Substitution analysis of an antibody Fv against an Asticcacaulis HIT domain-containing protein

The starting design was an antibody Fv that sat against a HIT domain-containing protein from Asticcacaulis, mainly through its heavy-chain loops. Binding was never measured; all structures and effects described here were computed by a structure prediction model. Numbering is sequential along each chain.

Target: MSDFIVDPRIEASSIRLGDLRLCELRLQNDARFPWLVLLPKRAGLIELTDVLSEDDAALWADIRAAEKLARLAAAHLGFPVTKINIANLGNIVAQLHIHIIARNDRDPAWPGPVWGFGQAEPFAPERIDALVQTLKTNF

Starting design: VH: QVQLQESGPGLVKPSQTLSLTCSFSGFSKSLSSLGIGWIRQPSGKGLEWLAHIVFRGGKYYNPSLKSRLTISKDTSKNQVSLKITSVTAADTAVYFCAHAAAKFLDFDYWGQGTLVTVSS VL: DIQMTQSTSSLSASVGDRVTITCRASQSIRNFLNWYQQKPGKAVKLLIYFTNKLQSGVPSRFSGSGSGTDYTLTISSLQQEDFATYFCQQSNEPPFTFGQGTKLEIK

In silico complex, binder last:
Amino acid sequence: MSDFIVDPRIEASSIRLGDLRLCELRLQNDARFPWLVLLPKRAGLIELTDVLSEDDAALWADIRAAEKLARLAAAHLGFPVTKINIANLGNIVAQLHIHIIARNDRDPAWPGPVWGFGQAEPFAPERIDALVQTLKTNF
Amino acid sequence: QVQLQESGPGLVKPSQTLSLTCSFSGFSKSLSSLGIGWIRQPSGKGLEWLAHIVFRGGKYYNPSLKSRLTISKDTSKNQVSLKITSVTAADTAVYFCAHAAAKFLDFDYWGQGTLVTVSS
Amino acid sequence: DIQMTQSTSSLSASVGDRVTITCRASQSIRNFLNWYQQKPGKAVKLLIYFTNKLQSGVPSRFSGSGSGTDYTLTISSLQQEDFATYFCQQSNEPPFTFGQGTKLEIK
């Protein structure tokens, strides 16, 4: 059996927060948006529909948990929430990963998607530590 | 300018551990920069990817060699190290370190390489 | 592991020639294909990334094309400095594998 290994591009662009029921949860390192990423911990998953039916309930529970955590990240950052975006793309990184992003009507990309918009702005080191600690204590 | 330079022992006896160091400078540790990889080339042969380390801490190894490889970094010295345990003559090669860009995982800058010979 | 095959190990050409080097992957690599140039005594140099994107500082006579499993590097008018060995490499998934190389020699 192949091991579950996070793609190096995801490793480079995000911070590991921990494990939910099925997924590893990560914080996207982009201070412009409260942005979490779920990776189902199964080797070889590419499409969202590659997830086996026996994992569906755990996946949806993780999506719900990640939305709560994205709203918590938004509150920590003083980011009002108008909408949550949930998406799977994969044209660059083929490994299945699901984005959970808090949005508001004054965020810099509104009303467009965040992908392809500008350049990621890494969190300042002191700010990222505080945010990561807050999120980890609320699993 | 981007610069990478390998250093290594030149000659290693069989069964010993080969230690290599990559010193690098001149590129931003931005999100567009993934990390440092190691590639080797036996004489007259092709290139073989060995490992890479993401600057944020992820480590990735060629599965065919994983049990013998250890990659590590020293961020205060801008250095990445590779160790290969239990070397044999098959490990004789030129060893390169290279910088990896994040988006397409291309090795955009390479060192000059350092020859390591495994011989009794 | 994805196998990368360069069917021609050596190719002879003259200055001014149009040269095409081919590379085949054992499965689709979704355009995550990079080309490198290696000369004796010099660092390996990235030429083309993601099938057809030209690396900064590389002359425009170099170009790349392809999709799926089949990719090509083209040199539109060969120069004296272009005699070297050329490698393709897939970056679609680990382990990141290279073709065995195509040596371009003076005819």
């Amino acid at each position: 059996m192949s091991d579950f290994i996070v793609d190096p591009r995801i490793e480079a662009s995000s911070i590991r927060l921990g494990d939910l029921r099925l997924c590893e949860l990560r914080l996207q390192n982009d201070a412009r948006f409260p942005w979490l990423v779920l990776l189902p911990k199964r080797a070889g998953l590419i499409e969202l529909t590659d997830v086996l039916s026996e994992d569906d309930a755990a996946l949806w529970a993780d999506i719900r948990a990640a939305e709560k955590l994205a709203r918590l990240a938004a509150a920590h950052l003083g980011f009002p929430v108008t909408k949550i975006n949930i998406a799977n793309l994969g044209n660059i990184v083929a490994q299945l990963h699901i984005h959970i992003i808090a949005r508001n009507d004054r965020d810099p990309a509104w009303p467009g998607p965040v992908w392809g918009f500008g350049q990621a702005e890494p969190f300042a080191p002191e700010r990222i530590d505080a945010l990561v600690q807050t999120l980890k204590t609320n699993f | 300018q981007v610069q990478l330079q390998e250093s290594g022992p030149g000659l290693v006896k069989p069964s010993q551990t080969l230690s290599l160091t990559c010193s690098f400078s001149g590129f931003s540790k931005s999100l567009s920069s993934l990390g440092i990889g190691w590639i080797r080339q036996p004489s007259g042969k092709g290139l073989e990817w060995l490992a890479h380390i993401v600057f944020r801490g992820g480590k990735y190894y060629n599965p065919s060699l994983k049990s013998r490889l250890t990659i590590s970094k020293d961020t205060s010295k801008n250095q990445v190290s590779l160790k290969i345990t239990s070397v044999t003559a098959a490990d004789t090669a030129v060893y390169f370190c290279a910088h990896a860009a994040a988006k397409f995982l291309d090795f955009d800058y390479w060192g000059q390489g350092t020859l390591v010979t495994v011989s009794s | 592991d994805i196998q990368m095959t360069q069917s021609t190990s050596s190719l002879s050409a003259s200055v001014g020639d149009r040269v095409t080097i081919t590379c085949r992957a054992s499965q689709s690599i979704r355009n995550f294909l990079n080309w490198y140039q290696q000369k004796p005594g010099k660092a390996v140099k990235l030429l083309i990334y993601f099938t057809n994107k030209l690396q900064s500082g590389v002359p425009s006579r170099f170009s790349g094309s392809g999709s799926g499993t089949d990719y090509t590097l083209t040199i539109s008018s060969l120069q004296q400095e272009d005699f070297a060995t050329y490698f393709c490499q897939q970056s679609n998934e680990p382990p990141f594998t290279f073709g065995q190389g195509t040596k371009l020699e003076i005819k």

Heavy L34, H52, V54 and Y60 surrounded target P8, on a short helix. Heavy L105 lay against target R9, heavy R56 against target A12 and I15, and heavy L31 against target N29 and P122. Heavy K103 and light F32 met target loop residue I92, while light R30 hydrogen-bonded to the target N91 backbone. Each mutant was compared with the parent sequence, meaning the best design up to that point.

Heavy Y60V with light F32L was predicted to be strongly unfavorable for binding. The tyrosine had contacted target I5 and P8 and hydrogen-bonded to the V6 backbone, and the phenylalanine had covered target I92. With both rings replaced by smaller aliphatic groups, the Fv could not be placed reliably.

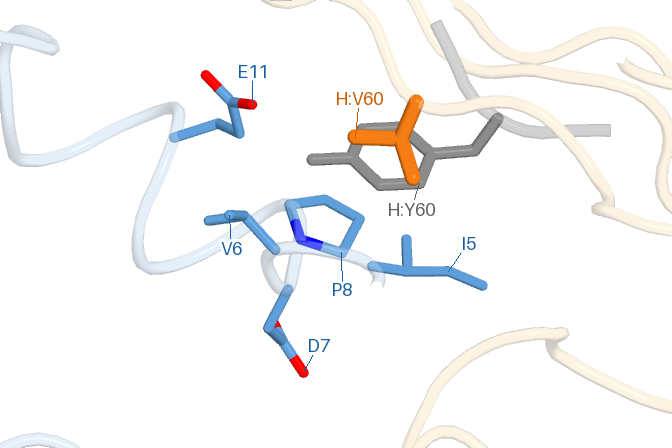
Heavy Y60V near target I5, V6 and P8, with the old side chain gray, the new one orange and target residues blue. In every panel, a dashed line is a polar contact in that particular model; a bond that most other predictions lack is treated as absent in the text.

Following heavy G58R with light F32I/S91E, the complex showed severely impaired predicted binding. Heavy G58 and light S91 had only grazed target E11 and R9, respectively. No dependable pose emerged, possibly because the ring against target I92 was again missing, although either new charge could have contributed.

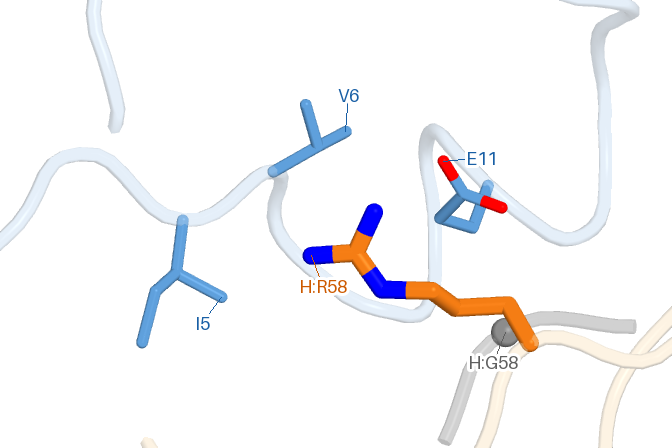
Heavy G58R near target I5, V6 and E11.

Within the binder, heavy F104E with light F32S sharply decreased predicted affinity. Light F32 had rested on target I92, with heavy F104 at its fringe. Polar replacements would offer that hydrophobic side chain little cover, which may explain why no convincing complex was obtained.

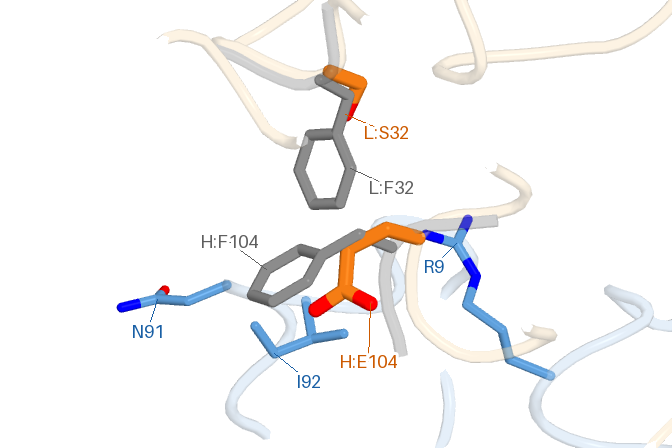
Light F32S and heavy F104E, overlaid on the parent pose, near target R9, N91 and I92.

Heavy S32Y/R56H was computed to be favorable for binding. Heavy Y32 reached target Q119, where serine had made no stable contact, while heavy H56 gave up the arginine's packing on target A12 and I15 and only brushed E11. Heavy L34 gained target R9, and heavy V54 lost target P8. The added aromatic surface may have helped, but neither substitution was tested alone. This mutant became the parent sequence.

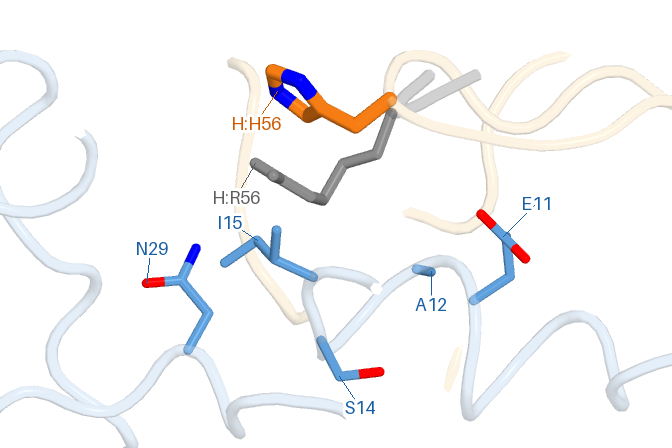
Heavy R56H near target E11, A12 and I15.

Following heavy L31S/A102D, the modelled complex showed impaired binding. The leucine had packed against target A120 and P122, which serine scarcely reached. Aspartate, like alanine before it, only skimmed target R9, so its charge apparently did not make up for the lost packing. The parent sequence was retained.

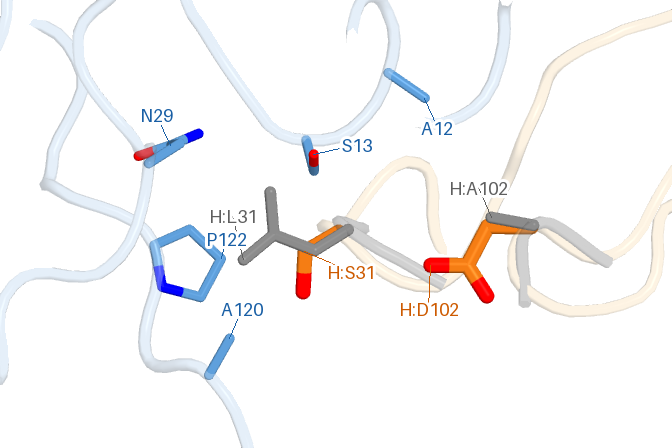
Heavy L31S/A102D near target A12, S13, A120 and P122.

The heavy V54T/Y60G change greatly decreased the binder's expected affinity. Threonine introduced a hydroxyl where valine had met target A12, and glycine removed the side chain that had engaged target I5, V6 and P8. The mutant had no well-defined pose.

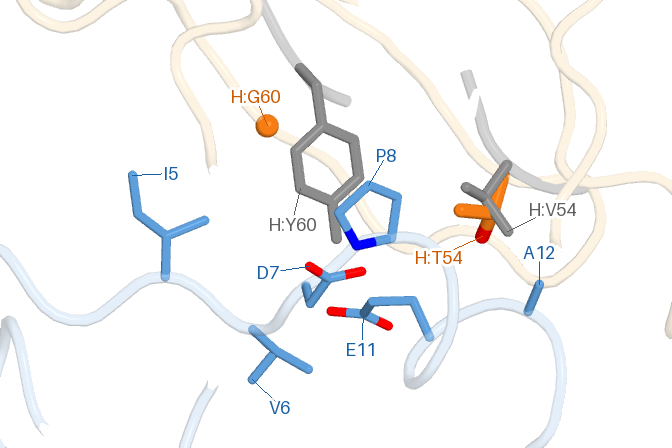
Heavy V54T/Y60G near target I5, V6, P8 and A12.

Heavy G57L/L105I was predicted to be highly unfavorable for binding. The glycine had lain at the edge of target E11, and the leucine against target R9. Added bulk or altered branching may have disturbed the fit, but the placement was too uncertain to tell.

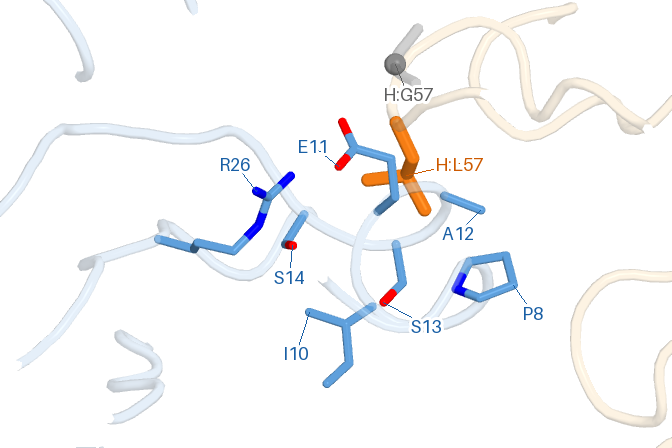
Heavy G57L, overlaid on the parent pose, near target E11, A12 and R26.

Following heavy K103E/F104H/L105K, computed binding was severely impaired. The first two positions had touched the target only lightly, whereas the third exchanged a leucine against target R9 for a positive charge. Repulsion was plausible, though no reliable pose was available to support it.

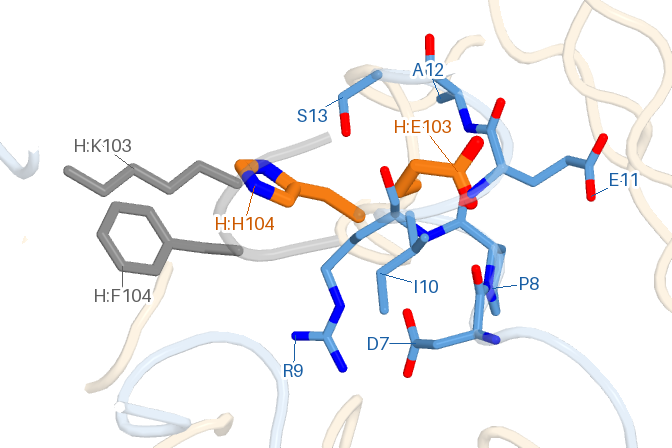
Heavy K103E/F104H, overlaid on the parent pose, near target P8, R9 and A12.

Within the binder, heavy Y60Q with light R30E greatly decreased predicted affinity. Both original residues had hydrogen-bonded to the target backbone, at V6 and N91 respectively. Glutamine lacks the ring that covered target P8, and glutamate cannot donate hydrogen bonds as arginine does. Either loss might explain the absence of a settled pose.

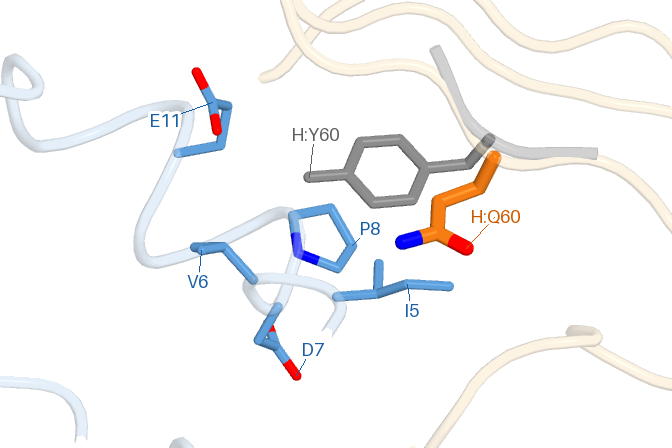
Heavy Y60Q, overlaid on the parent pose, near target I5, V6 and P8.

Heavy L34A with light R30K/P94I was modelled as strongly unfavorable for binding. Alanine shortened a side chain that had contacted target P8 and R9, lysine replaced the arginine bonded to target N91, and isoleucine replaced a proline against target P8. The Fv could not be positioned with confidence, and the parent sequence stayed unchanged.

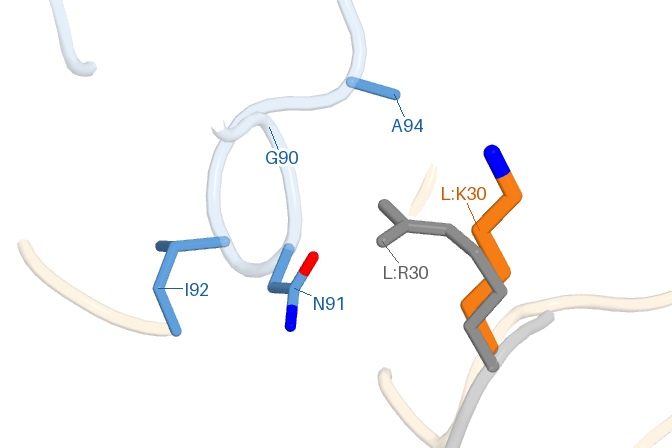
Light R30K, overlaid on the parent pose, near target G90, N91 and I92.

Following heavy G35V with light P94I, the complex showed greatly improved predicted binding. Valine packed against target A12, where glycine had made no lasting contact, and isoleucine kept the contact with target P8. The pose shifted: heavy Y32 moved from target Q119 to I15 and I128, heavy Y60 gained target E11, and heavy L31 and L34 lost target P122 and P8, respectively. Added hydrophobic bulk may have reseated the Fv on the helix. Light P94I had also appeared in the preceding mutant, so the accompanying substitutions evidently mattered. This mutant became the parent sequence.

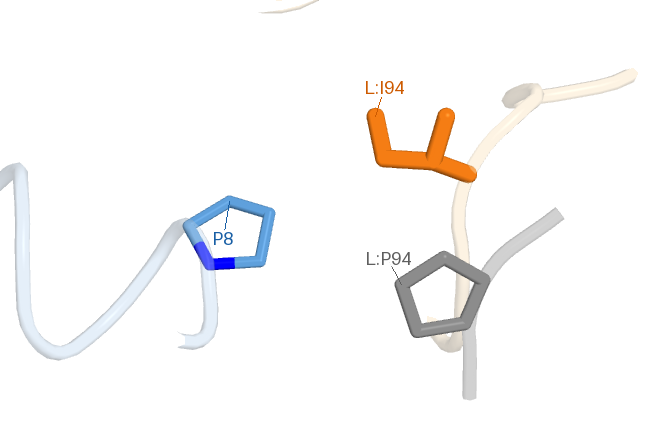
Light P94I beside target P8.

Heavy G58K/A102P with light S91T increased the binder's computed affinity. Lysine packed against target E11, a complementary charge, in place of the glycine's backbone hydrogen bond. Proline extended the alanine's contact with target A12 to S13, and threonine preserved a backbone hydrogen bond to target R9. Heavy Y32 traded target I15 and I128 for F123 and A124, heavy S33 gained target P122, and heavy V35 lost target A12. The three substitutions, whose effects could not be separated, were carried into the parent sequence.

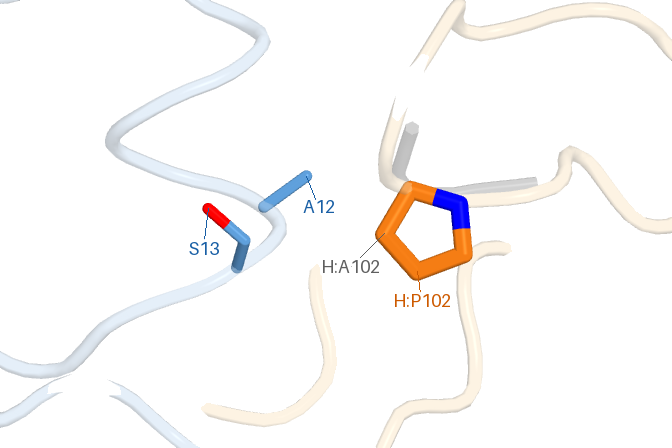
Heavy A102P beside target A12 and S13.

Heavy P102Y with light R30Y was predicted to be strongly unfavorable for binding. Heavy Y102 retained target A12 and S13 and added A120, but light Y30 lost the arginine's hydrogen bond, by then to the target I92 backbone. The backbone bonds from light T91 and N92 to target R9 also disappeared, suggesting that extra packing could not replace these polar contacts.

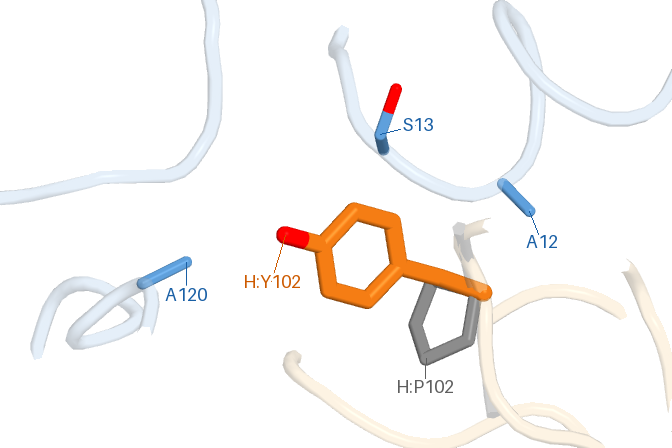
Heavy P102Y near target A12, S13 and A120.

Following heavy H56N/K58N, the modelled complex showed impaired binding. In the parent sequence, the histidine had hydrogen-bonded to target E11 and to the E11 and S14 backbone, and had packed against E11 and I15. Heavy N56 kept none of this, and the pose shifted. Heavy N58 formed hydrogen bonds to target E11, but these apparently did not compensate.

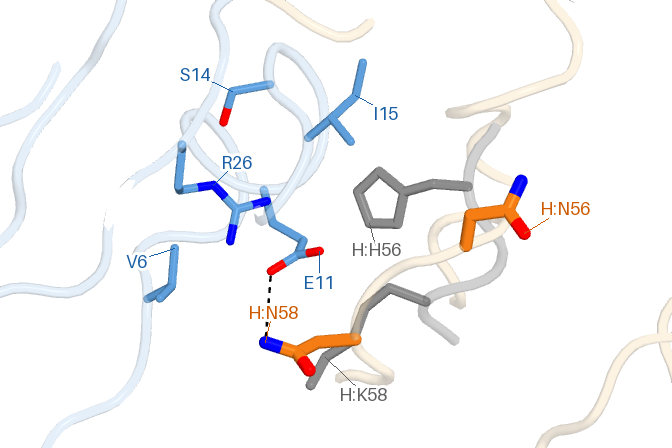
Heavy H56N/K58N near target E11, S14 and I15.

Within the binder, heavy F55Y with light F32W sharply decreased expected affinity. Tyrosine lost the phenylalanine's contact with target N29, while tryptophan kept target R9 and I92 and added V93. Heavy H56 also lost a hydrogen bond to target E11, so the larger aromatics may have unsettled the wider interface.

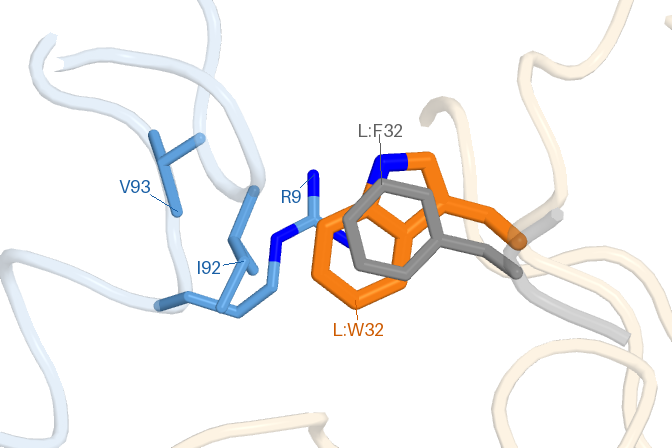
Light F32W near target R9, I92 and V93.

Heavy S33G/F104L with light R30S was computed to be highly unfavorable for binding. Heavy S33 had contacted target P122, while heavy F104 and light R30 had held target I92 by packing and a hydrogen bond to its backbone. With all three side chains reduced, no reliable pose remained.

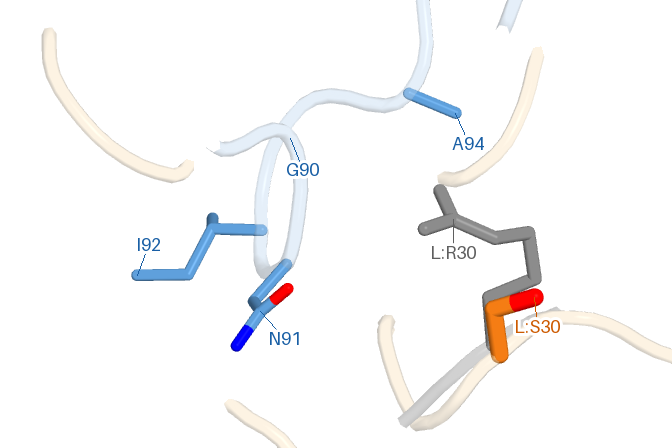
Light R30S near target N91, I92 and A94.

Following heavy S33W/F104L, predicted binding was severely impaired. Tryptophan exchanged the serine's contact with target P122 for packing on S14, I15, N29 and I128 and hydrogen bonds to N29 and the F123 backbone. Leucine, however, only grazed target R9 and I92, heavy Y32 lost target F123 and A124, and heavy F55 lost target N29. Displaced neighbors or poorer cover of target I92 may have outweighed the new contacts.

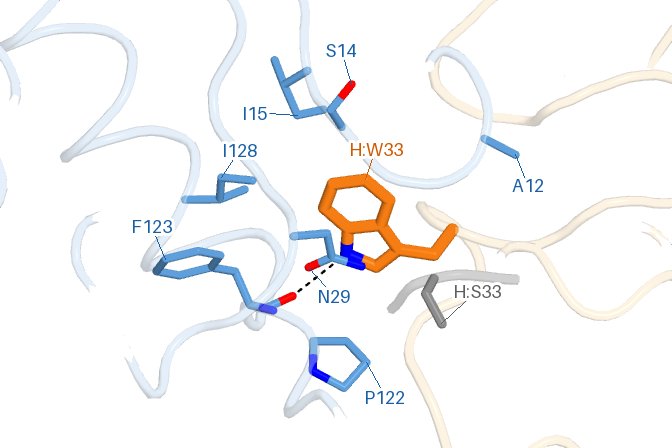
Heavy S33W near target I15, N29, F123 and I128.

The best design overall carried heavy S32Y/G35V/R56H/G58K/A102P and light S91T/P94I. It ranked far above the starting design in predicted binding, and its interface was modelled with confidence.

Final design: VH: QVQLQESGPGLVKPSQTLSLTCSFSGFSKSLYSLVIGWIRQPSGKGLEWLAHIVFHGKKYYNPSLKSRLTISKDTSKNQVSLKITSVTAADTAVYFCAHAAPKFLDFDYWGQGTLVTVSS VL: DIQMTQSTSSLSASVGDRVTITCRASQSIRNFLNWYQQKPGKAVKLLIYFTNKLQSGVPSRFSGSGSGTDYTLTISSLQQEDFATYFCQQTNEIPFTFGQGTKLEIK

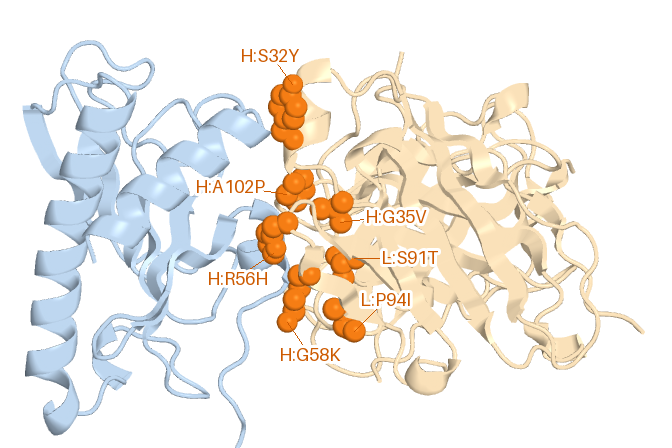
The final complex, with the target pale blue, the binder pale orange and side chains differing from the start shown as orange spheres.

Overall, the predictions favored a binder that enclosed the target helix from P8 to S13 while holding the nearby loops, although combined substitutions leave each individual preference an inference. Target P8 and R9 were best met by aromatic heavy Y60, aliphatic heavy L105 and light I94, and backbone hydrogen bonds from light T91 and N92. Target A12 and S13 suited compact nonpolar residues, heavy V54 and P102, with valine also retained at heavy 35. Target E11 suited hydrogen-bonding heavy H56 and positively charged heavy K58. At target I92, the predictions favored phenylalanines at light 32 and heavy 104 and arginine at light 30. Around target N29 and P122 to P125, they favored aromatic heavy Y32 and F55 beside a small heavy S33. They argued against removing the rings at heavy 60, heavy 104 or light 32, replacing light R30 or heavy L105, and placing bulkier aromatics at heavy 33, heavy 102 or light 32, even where these added contacts.